Nanobody variants against a Bacteroidota DUF1871 domain-containing protein

Target, a DUF1871 domain-containing protein from Bacteroidota: MTFSEKKIYDAIDLILWEDWDPIGINDNENIRDEYQGYTPLIFRLKMQGADEVKISKYLFELAWENMGMTSDMEHCRFVAHKIFEI

Starting binder, a nanobody (VHH) of 121 residues: EVQLVESGGRLVRTGGSLRLSCAASGFTVNDYRMGWFRQAPGKEREVVAAIFRGISYTWHADFVKGRFTISRDNAKNTVYLQMNSLKPEDTAVYYCAALGIDSQGTLYNYWGQGTQVTVSS

Modelled complex:
């Protein structure tokens, strides 16, 4: 992983915790790692050149299928935009 | 090999109480985020409560706060949902599930068969 790729990876990791947070738990540092398993998945999608639509849909699907959370698609688009702009 | 079995669902009157049980086999419940979900006829499945792996942190949906409590008994490898002040709107099939992703990026998604809760007026 290059220095530039590491910067992107670390930025995604922080965005998933601070901004995505589909369960609403980011006020509890004891569980900071709850979303870190998703970081490699989103990083791969970013590196493959995915647009905001694809990223936002994937975030929505992950929250629904793997957390059981019905999330706000407008919020997923906001988060996807931040990831896309990295 | 992995199995989640819910039990305890039945008919109860409005205002009543009920405890659901979810017995797990093939994995250790403390190692996974465990949740209770419900689905009423003609409605989408919704999350009711969750208990996080390795710690006693719990999460409850707003529509059940103060009424329902998720808990875990590691010795019995079992998760519970204590349901108090039941309303007709709580009528649904209730499911236990282990949903999430591990630190290696492996998604997990295991569901029980469900148990029917019916709350009469």
């Amino acid at each position: 992983m290059t220095f530039s790729e590491k910067k992107i990876y670390d930025a995604i990791d922080l965005i998933l915790w601070e901004d995505w947070d589909p369960i609403g738990i980011n006020d509890n540092e004891n569980i900071r790692d709850e979303y870190q398993g998703y970081t490699p998945l989103i990083f791969r999608l970013k590196m493959q050149g995915a647009d905001e639509v694809k990223i936002s849909k994937y975030l929505f699907e992950l929250a629904w299928e793997n957390m059981g959370m019905t999330s706000d698609m407008e919020h997923c688009r906001f988060v996807a935009h931040k990831i896309f702009e990295i | 090999e992995v199995q989640l079995v819910e039990s305890g669902g039945r008919l109860v009157r409005t205002g009543g109480s009920l405890r659901l049980s979810c017995a797990a086999s093939g994995f250790t419940v403390n190692d996974y985020r465990m949740g209770w979900f419900r689905q009423a006829p003609g409605k989408e499945r919704e999350v009711v409560a969750a208990i996080f792996r390795g710690i006693s942190y719990t999460w409850h949906a707003d529509f059940v706060k103060g009424r329902f409590t998720i808990s875990r008994d590691n010795a019995k490898n079992t998760v519970y949902l204590q349901m108090n002040s039941l309303k007709p709107e709580d009528t649904a099939v209730y499911y236990c599930a282990a949903l999430g992703i591990d630190s290696q990026g492996t998604l997990y998604n295991y569901w029980g068969q469900g148990t029917q809760v019916t709350v009469s007026s």

The site took in two stretches of the target. The first ran from loop residues I23, I25, N28, N30 and I31 into helical residues that included the acidic pair D33 and E34, then G37, Y38, P40 and L41. The second ran from helical Y58, L62 and W64 through M67 into a loop at G68, M69 and T70. Numbering is sequential along each chain and follows no antibody scheme.

All structures and outcomes described here were computed rather than measured, and real binding may differ. Each variant made one replacement in the reference, meaning the best binder up to that point, and was compared with it.

1. R33→G removed a CDR1 side chain that lay against target I23 and M67, formed a salt bridge with E34 and hydrogen-bonded to the N66 backbone. Given this replacement, the binder was predicted to bind far worse, and the reference stood. The variant could not be placed reliably on the target. Arginine had reached both stretches of the site at once, and glycine presumably left nothing to tie them to this part of the binder.

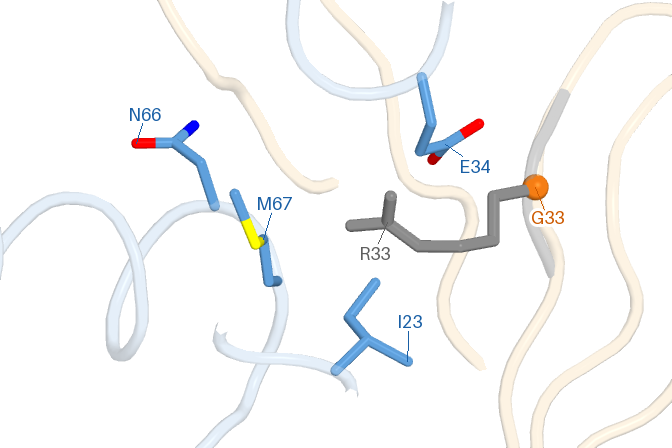
Binder R33→G laid onto the reference pose, with the old side chain in gray, the new residue in orange and target I23, E34, N66 and M67 in blue. Only one of the repeated predictions is pictured each time, with dashes for its possible hydrogen bonds; a bond that most other predictions lack is treated as absent in the text.

2. G100→V added a side chain in CDR3, where the glycine made a backbone-to-backbone hydrogen bond with target N66. Relative to the reference, this made a far poorer binder in the prediction, so glycine stayed. No dependable complex emerged. A bond between backbones requires the chains to come close, and a branched side chain probably did not fit.

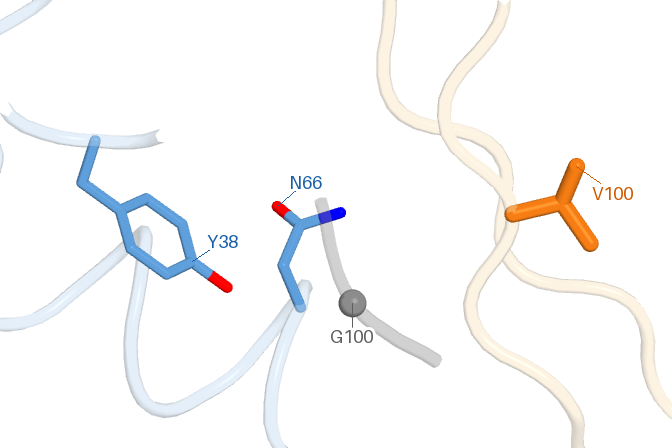
Binder G100→V laid onto the reference pose, beside target Y38 and N66.

3. W59→M changed a CDR2 residue that touched target I23 and M69 and hydrogen-bonded to the I23 backbone. Predicted binding was higher, and the variant became the reference. Methionine kept only the nonpolar contact with I23. A slimmer, flexible side chain may have settled there more easily than the rigid ring, but the contacts alone did not explain the gain.

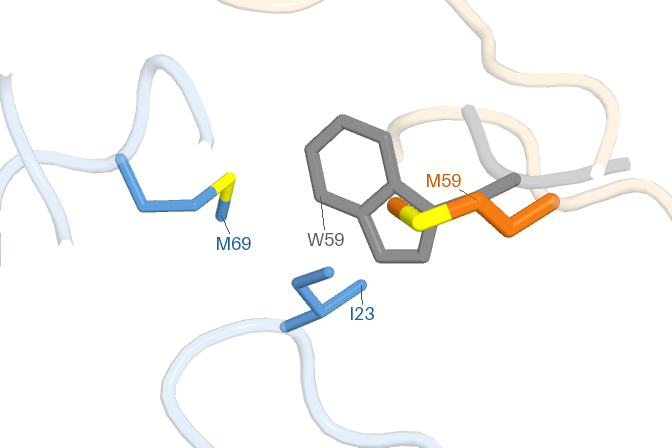
Binder W59→M with target I23 and M69.

4. G100→I replaced the CDR3 glycine whose backbone bonded to that of target N66. The computed consequence for complex formation was a large loss, and the replacement was dropped. As with valine, the binder found no convincing position. Both residues branch next to the backbone, so either crowding or the loss of a loop shape open to glycine could have been responsible.

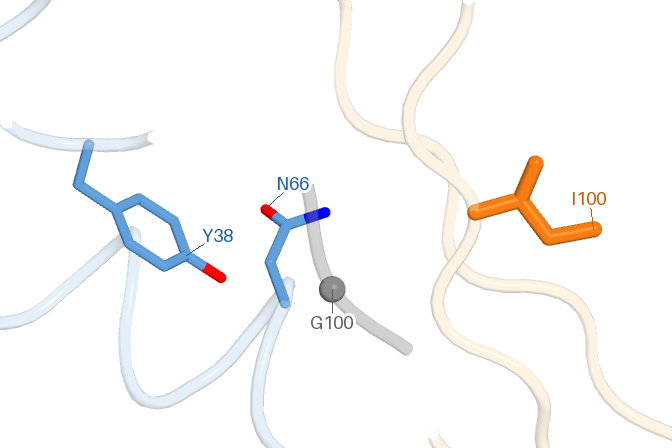
Binder G100→I laid onto the reference pose, beside target Y38 and N66.

5. L99→Y put an aromatic ring where a CDR3 leucine rested against target N66 and M67. Predicted affinity went down sharply, and leucine was retained. The modelled complex was too uncertain for new contacts to be read. Tyrosine is longer and less adaptable in shape, and it may have held the target away from the neighbouring binder G100.

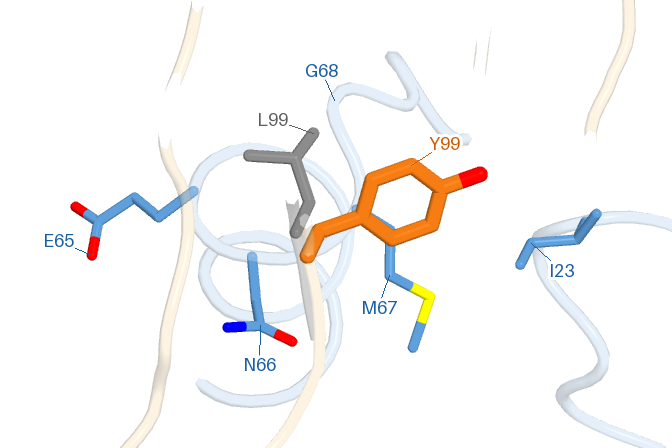
Binder L99→Y with target I23 and E65 through G68.

6. G105→K placed a long, positively charged side chain at a CDR3 position that had no consistent contact with the target. With it, the binder was expected to bind worse, and the reference was unchanged. Lysine reached target G37 and P40, but neither offered a partner for its charge. The added contact probably did not repay the cost of confining the lysine or restricting the loop.

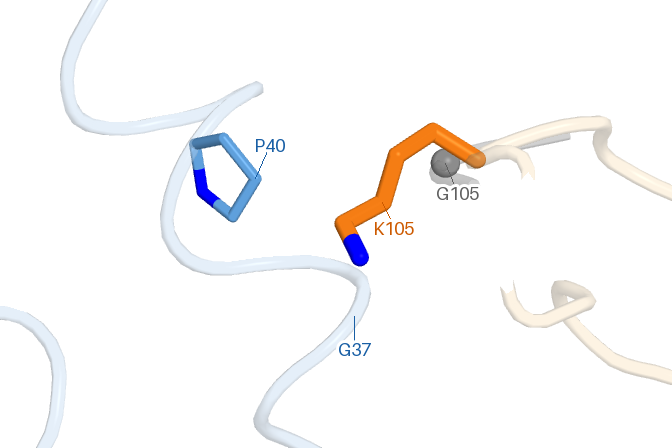
Binder G105→K with target G37 and P40.

7. I101→Q introduced an amide where the CDR3 isoleucine covered target G37, Y38 and L41. The result was a far poorer predicted binder than the reference and was set aside. Glutamine still touched G37 and hydrogen-bonded to the target backbone at D33 and G37, but it left Y38 and L41. Binder R33, L99 and L107 also lost contact with target M67, N66 and L41, respectively. The new hydrogen bonds apparently could not substitute for a nonpolar fit.

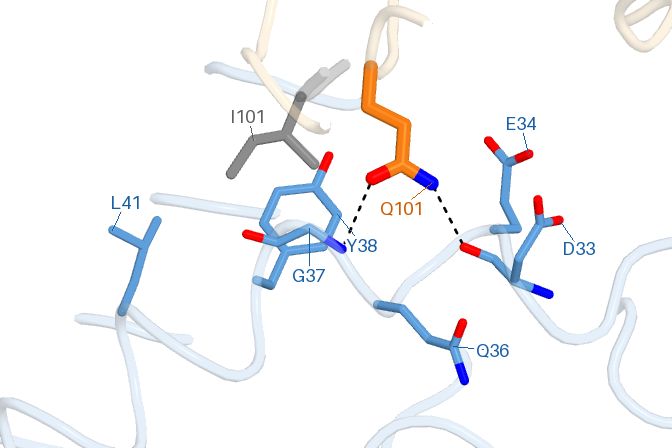
Binder I101→Q with target D33, E34, Q36, G37, Y38 and L41.

8. I101→K brought a positive charge to the same position, where isoleucine met target G37, Y38 and L41. Computed binding was far lower, and isoleucine remained. No trustworthy arrangement of the two proteins was found. Taken with glutamine, this suggested that the patch disfavored long side chains with polar ends, which must shed water to lie against it.

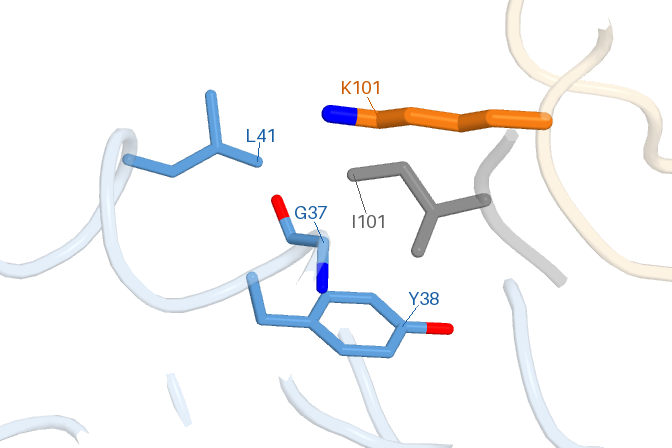
Binder I101→K laid onto the reference pose, beside target G37, Y38 and L41.

9. Y57→E put an acid in place of a CDR2 ring that, in the reference, leaned on target N28 and I31. The predicted effect on complex formation was a gain, and this became the reference, carrying M59 with it. Glutamate hydrogen-bonded to target N28 and N30 while lying against N30 and I31. Asparagine amides can donate hydrogen bonds to a carboxylate, which likely made it a better match for this polar loop.

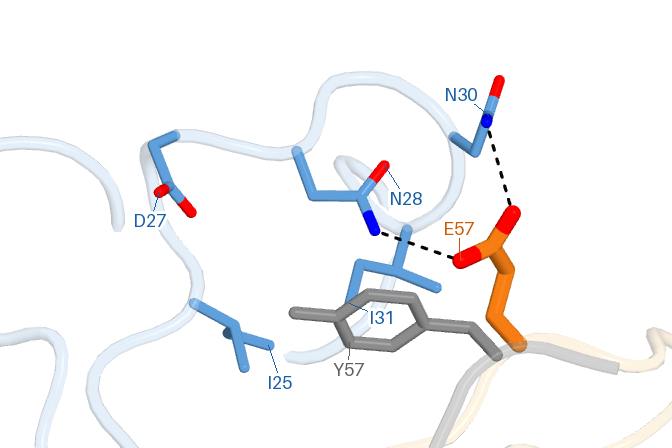
Binder Y57→E with target I25, D27, N28, N30 and I31.

10. I101→V took one carbon from the side chain that contacted target G37, Y38 and L41. Under this replacement, modelled affinity went up, and V101 joined E57 and M59 in the reference. Valine kept G37 and Y38 but no longer reached L41, and binder E57 ceased to lie against target N30. These losses did not account for the improvement. Possibly the smaller side chain fitted with less strain while keeping the patch nonpolar.

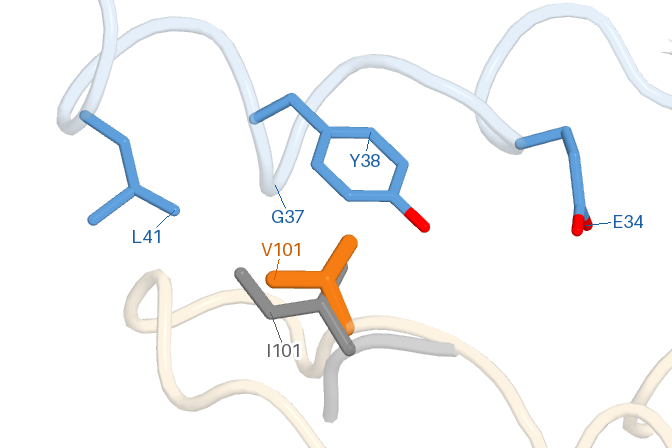
Binder I101→V with target E34, G37, Y38 and L41.

11. Y108→L changed a CDR3 residue whose only link to the target was a hydrogen bond from its backbone to N66. Given leucine, the binder was predicted to bind far worse, so tyrosine was kept. The backbone bond survived, and binder R33 and E57 even gained close contact with target E34 and N30, respectively. The interface thus offered no clear cause. The ring may have supported the shape of CDR3 from within the binder.

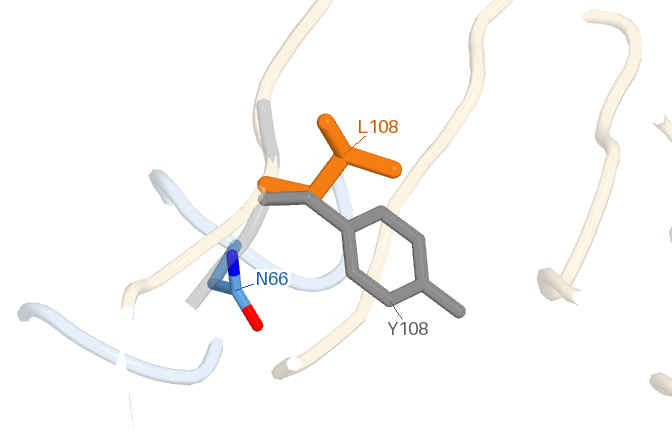
Binder Y108→L with target N66.

12. Y108→R exchanged the same tyrosine, bonded through its backbone to target N66, for a charged residue. This made a far poorer binder by computation, and the reference held. That bond persisted, but binder G100 lost its bond to the N66 backbone. Binder R33 gained contact with target E34 and a hydrogen bond to Y38, and binder E57 touched target N30. That two such different replacements both fared badly was consistent with a structural role for the tyrosine.

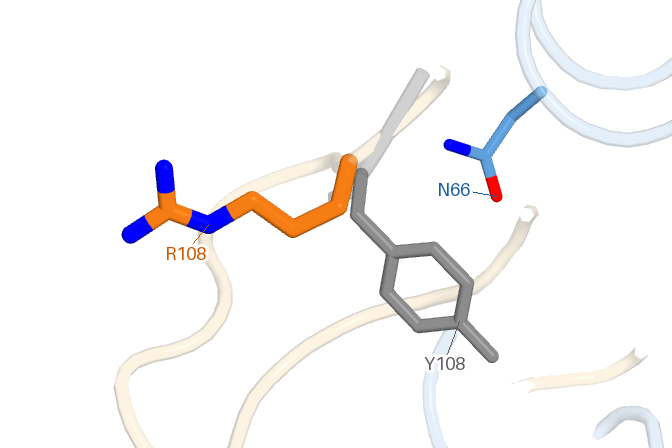
Binder Y108→R with target N66.

13. L99→I moved the branch point of the side chain that sat against target N66 and M67. Predicted binding was much lower, and the variant was not carried forward. Isoleucine touched the same two residues, but binder R33 lost target M67 while gaining contact with E34, and binder E57 gained contact with target N30. Since both an isomer and the larger tyrosine were disfavored, the position seemed to need the particular shape of leucine.

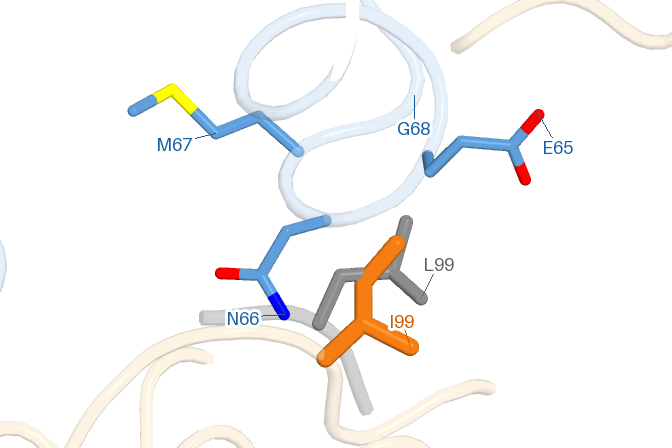
Binder L99→I with target E65, N66, M67 and G68.

14. R33→G was made in the updated reference, where arginine touched target I23 and M67, paired with E34 and hydrogen-bonded to the M67 backbone. The modelled consequence was a large loss in complex formation, and arginine stayed. Once more there was no reliable placement. The replacements adopted at binder positions 57, 59 and 101 evidently had not made this side chain dispensable.

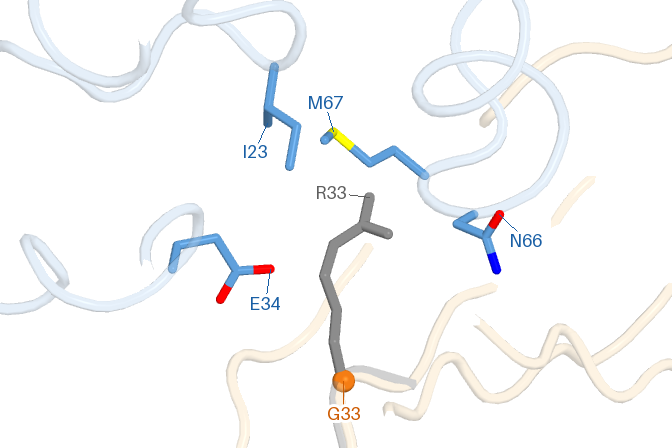
Binder R33→G laid onto the reference pose, with target I23, E34, N66 and M67.

15. L107→F enlarged a CDR3 residue nestled among target Y38, L41, L62 and N66. Expected affinity went down, and the reference kept leucine. Phenylalanine held L41, L62 and N66 but lost Y38. Binder Y108 also lost its backbone bond to target N66, although binder R33 gained contact with target E34. The ring suited the largely nonpolar surroundings but was probably bulky enough to shift the loop.

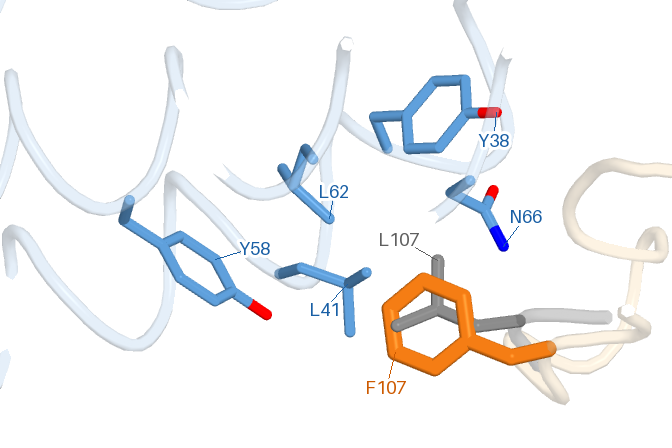
Binder L107→F with target Y38, L41, Y58, L62 and N66.

16. L107→S put a small polar residue in place of the leucine that met target Y38, L41, L62 and N66. With serine, the binder was predicted to bind far worse, and the variant was discarded. Serine only grazed N66, and the backbone bond from binder Y108 was lost. Binder R33 and V101 picked up contacts with target E34 and N66, respectively. Leaving the nonpolar patch uncovered appeared to cost more than overfilling it.

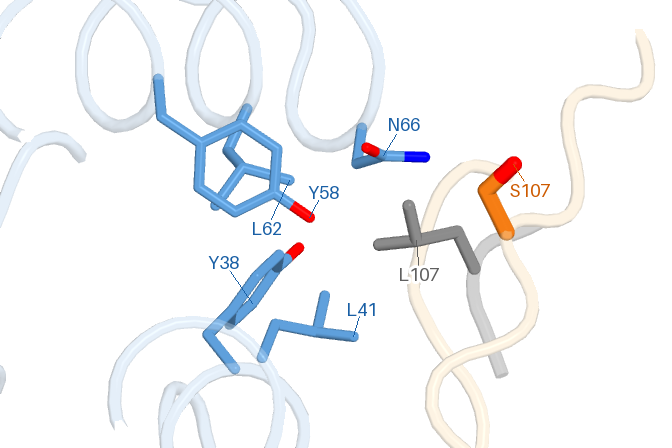
Binder L107→S with target Y38, L41, Y58, L62 and N66.

17. R33→Y substituted a neutral ring for the arginine that contacted target I23 and M67, bonded to the M67 backbone and paired with E34. Against the reference, it was a far poorer predicted binder and was not adopted. Its position on the target remained unresolved. Bulk and a hydroxyl group seemingly could not stand in for a positive charge on a long, flexible arm.

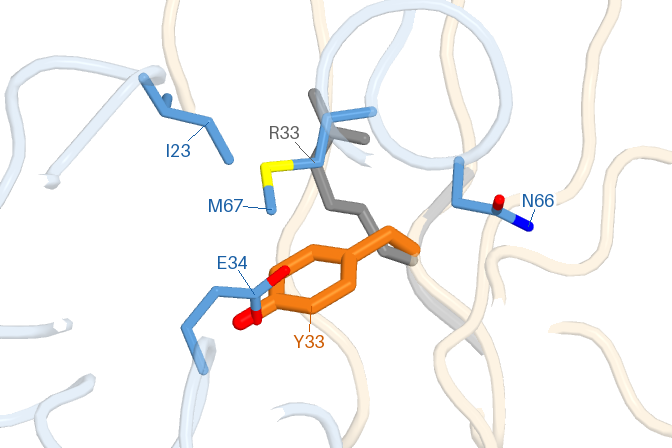
Binder R33→Y laid onto the reference pose, with target I23, E34, N66 and M67.

18. R33→L offered a purely nonpolar side chain where arginine had touched target I23 and M67 and made polar bonds to E34 and the M67 backbone. Computed binding was far lower, and the reference stood. Leucine made only glancing contact with those three residues. Binder G100 lost a hydrogen bond to target N66, while binder E57 gained contact with target N30. Like glycine and tyrosine, leucine lacked the combined reach and charge that the position probably required.

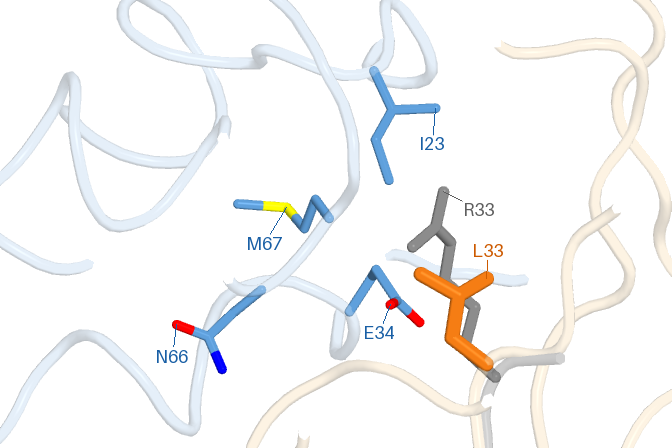
Binder R33→L with target I23, E34, N66 and M67.

19. F52→H put a smaller, polar ring in CDR2, where phenylalanine spanned target I23, I25, I31 and E34. The predicted result for complex formation was a loss, and phenylalanine was retained. Histidine kept I31 and E34 and hydrogen-bonded to D33 and E34, but it gave up I23 and I25. Binder R33 also lost contact with target M67. Covering the isoleucine cluster was likely worth more than extra bonds to the acidic pair.

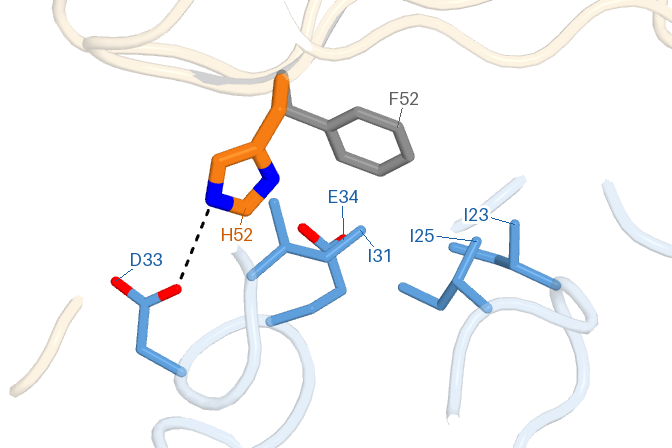
Binder F52→H with target I23, I25, I31, D33 and E34.

The best design overall was variant 10, which carried Y57→E + W59→M + I101→V. It was predicted to bind far better than the starting binder, and its interface was modelled with confidence.

Final binder: EVQLVESGGRLVRTGGSLRLSCAASGFTVNDYRMGWFRQAPGKEREVVAAIFRGISETMHADFVKGRFTISRDNAKNTVYLQMNSLKPEDTAVYYCAALGVDSQGTLYNYWGQGTQVTVSS

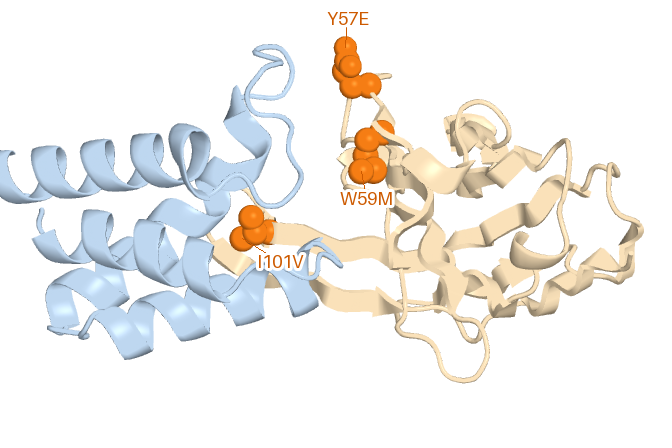
The final complex, with the target in pale blue, the binder in pale orange and the side chains from Y57→E + W59→M + I101→V as orange spheres.

The predictions favored a binder anchored by arginine at position 33, pairing with target E34 while bridging I23 and M67, and by a CDR3 fitted closely around target N66. In that loop they favored leucine at 99, glycine at 100 for the backbone hydrogen bonds, a small nonpolar residue at 101 over target G37 and Y38, and leucine at 107 among target Y38, L41 and L62. Tyrosine was preferred at binder position 108, even though only its backbone met the target.

In CDR2, the favored residues were phenylalanine at 52 over the target's isoleucines, glutamate at 57 beside its asparagine loop, and methionine at 59 against its I23. Binder R53 formed salt bridges with target D33 and E34, and binder F37, R45, V47, I55 and N109 completed the interface, but none of these was varied, so their preferences remained untested.

The predictions weighed against removing the charge at binder position 33, adding a branched side chain at 100, reshaping either leucine, replacing the ring at 108 or placing lysine at 101 or 105. They also disfavored trading nonpolar contact for hydrogen bonds at 52 and 101. A move to a more polar side chain was favored only at 57, where the target offered amide partners.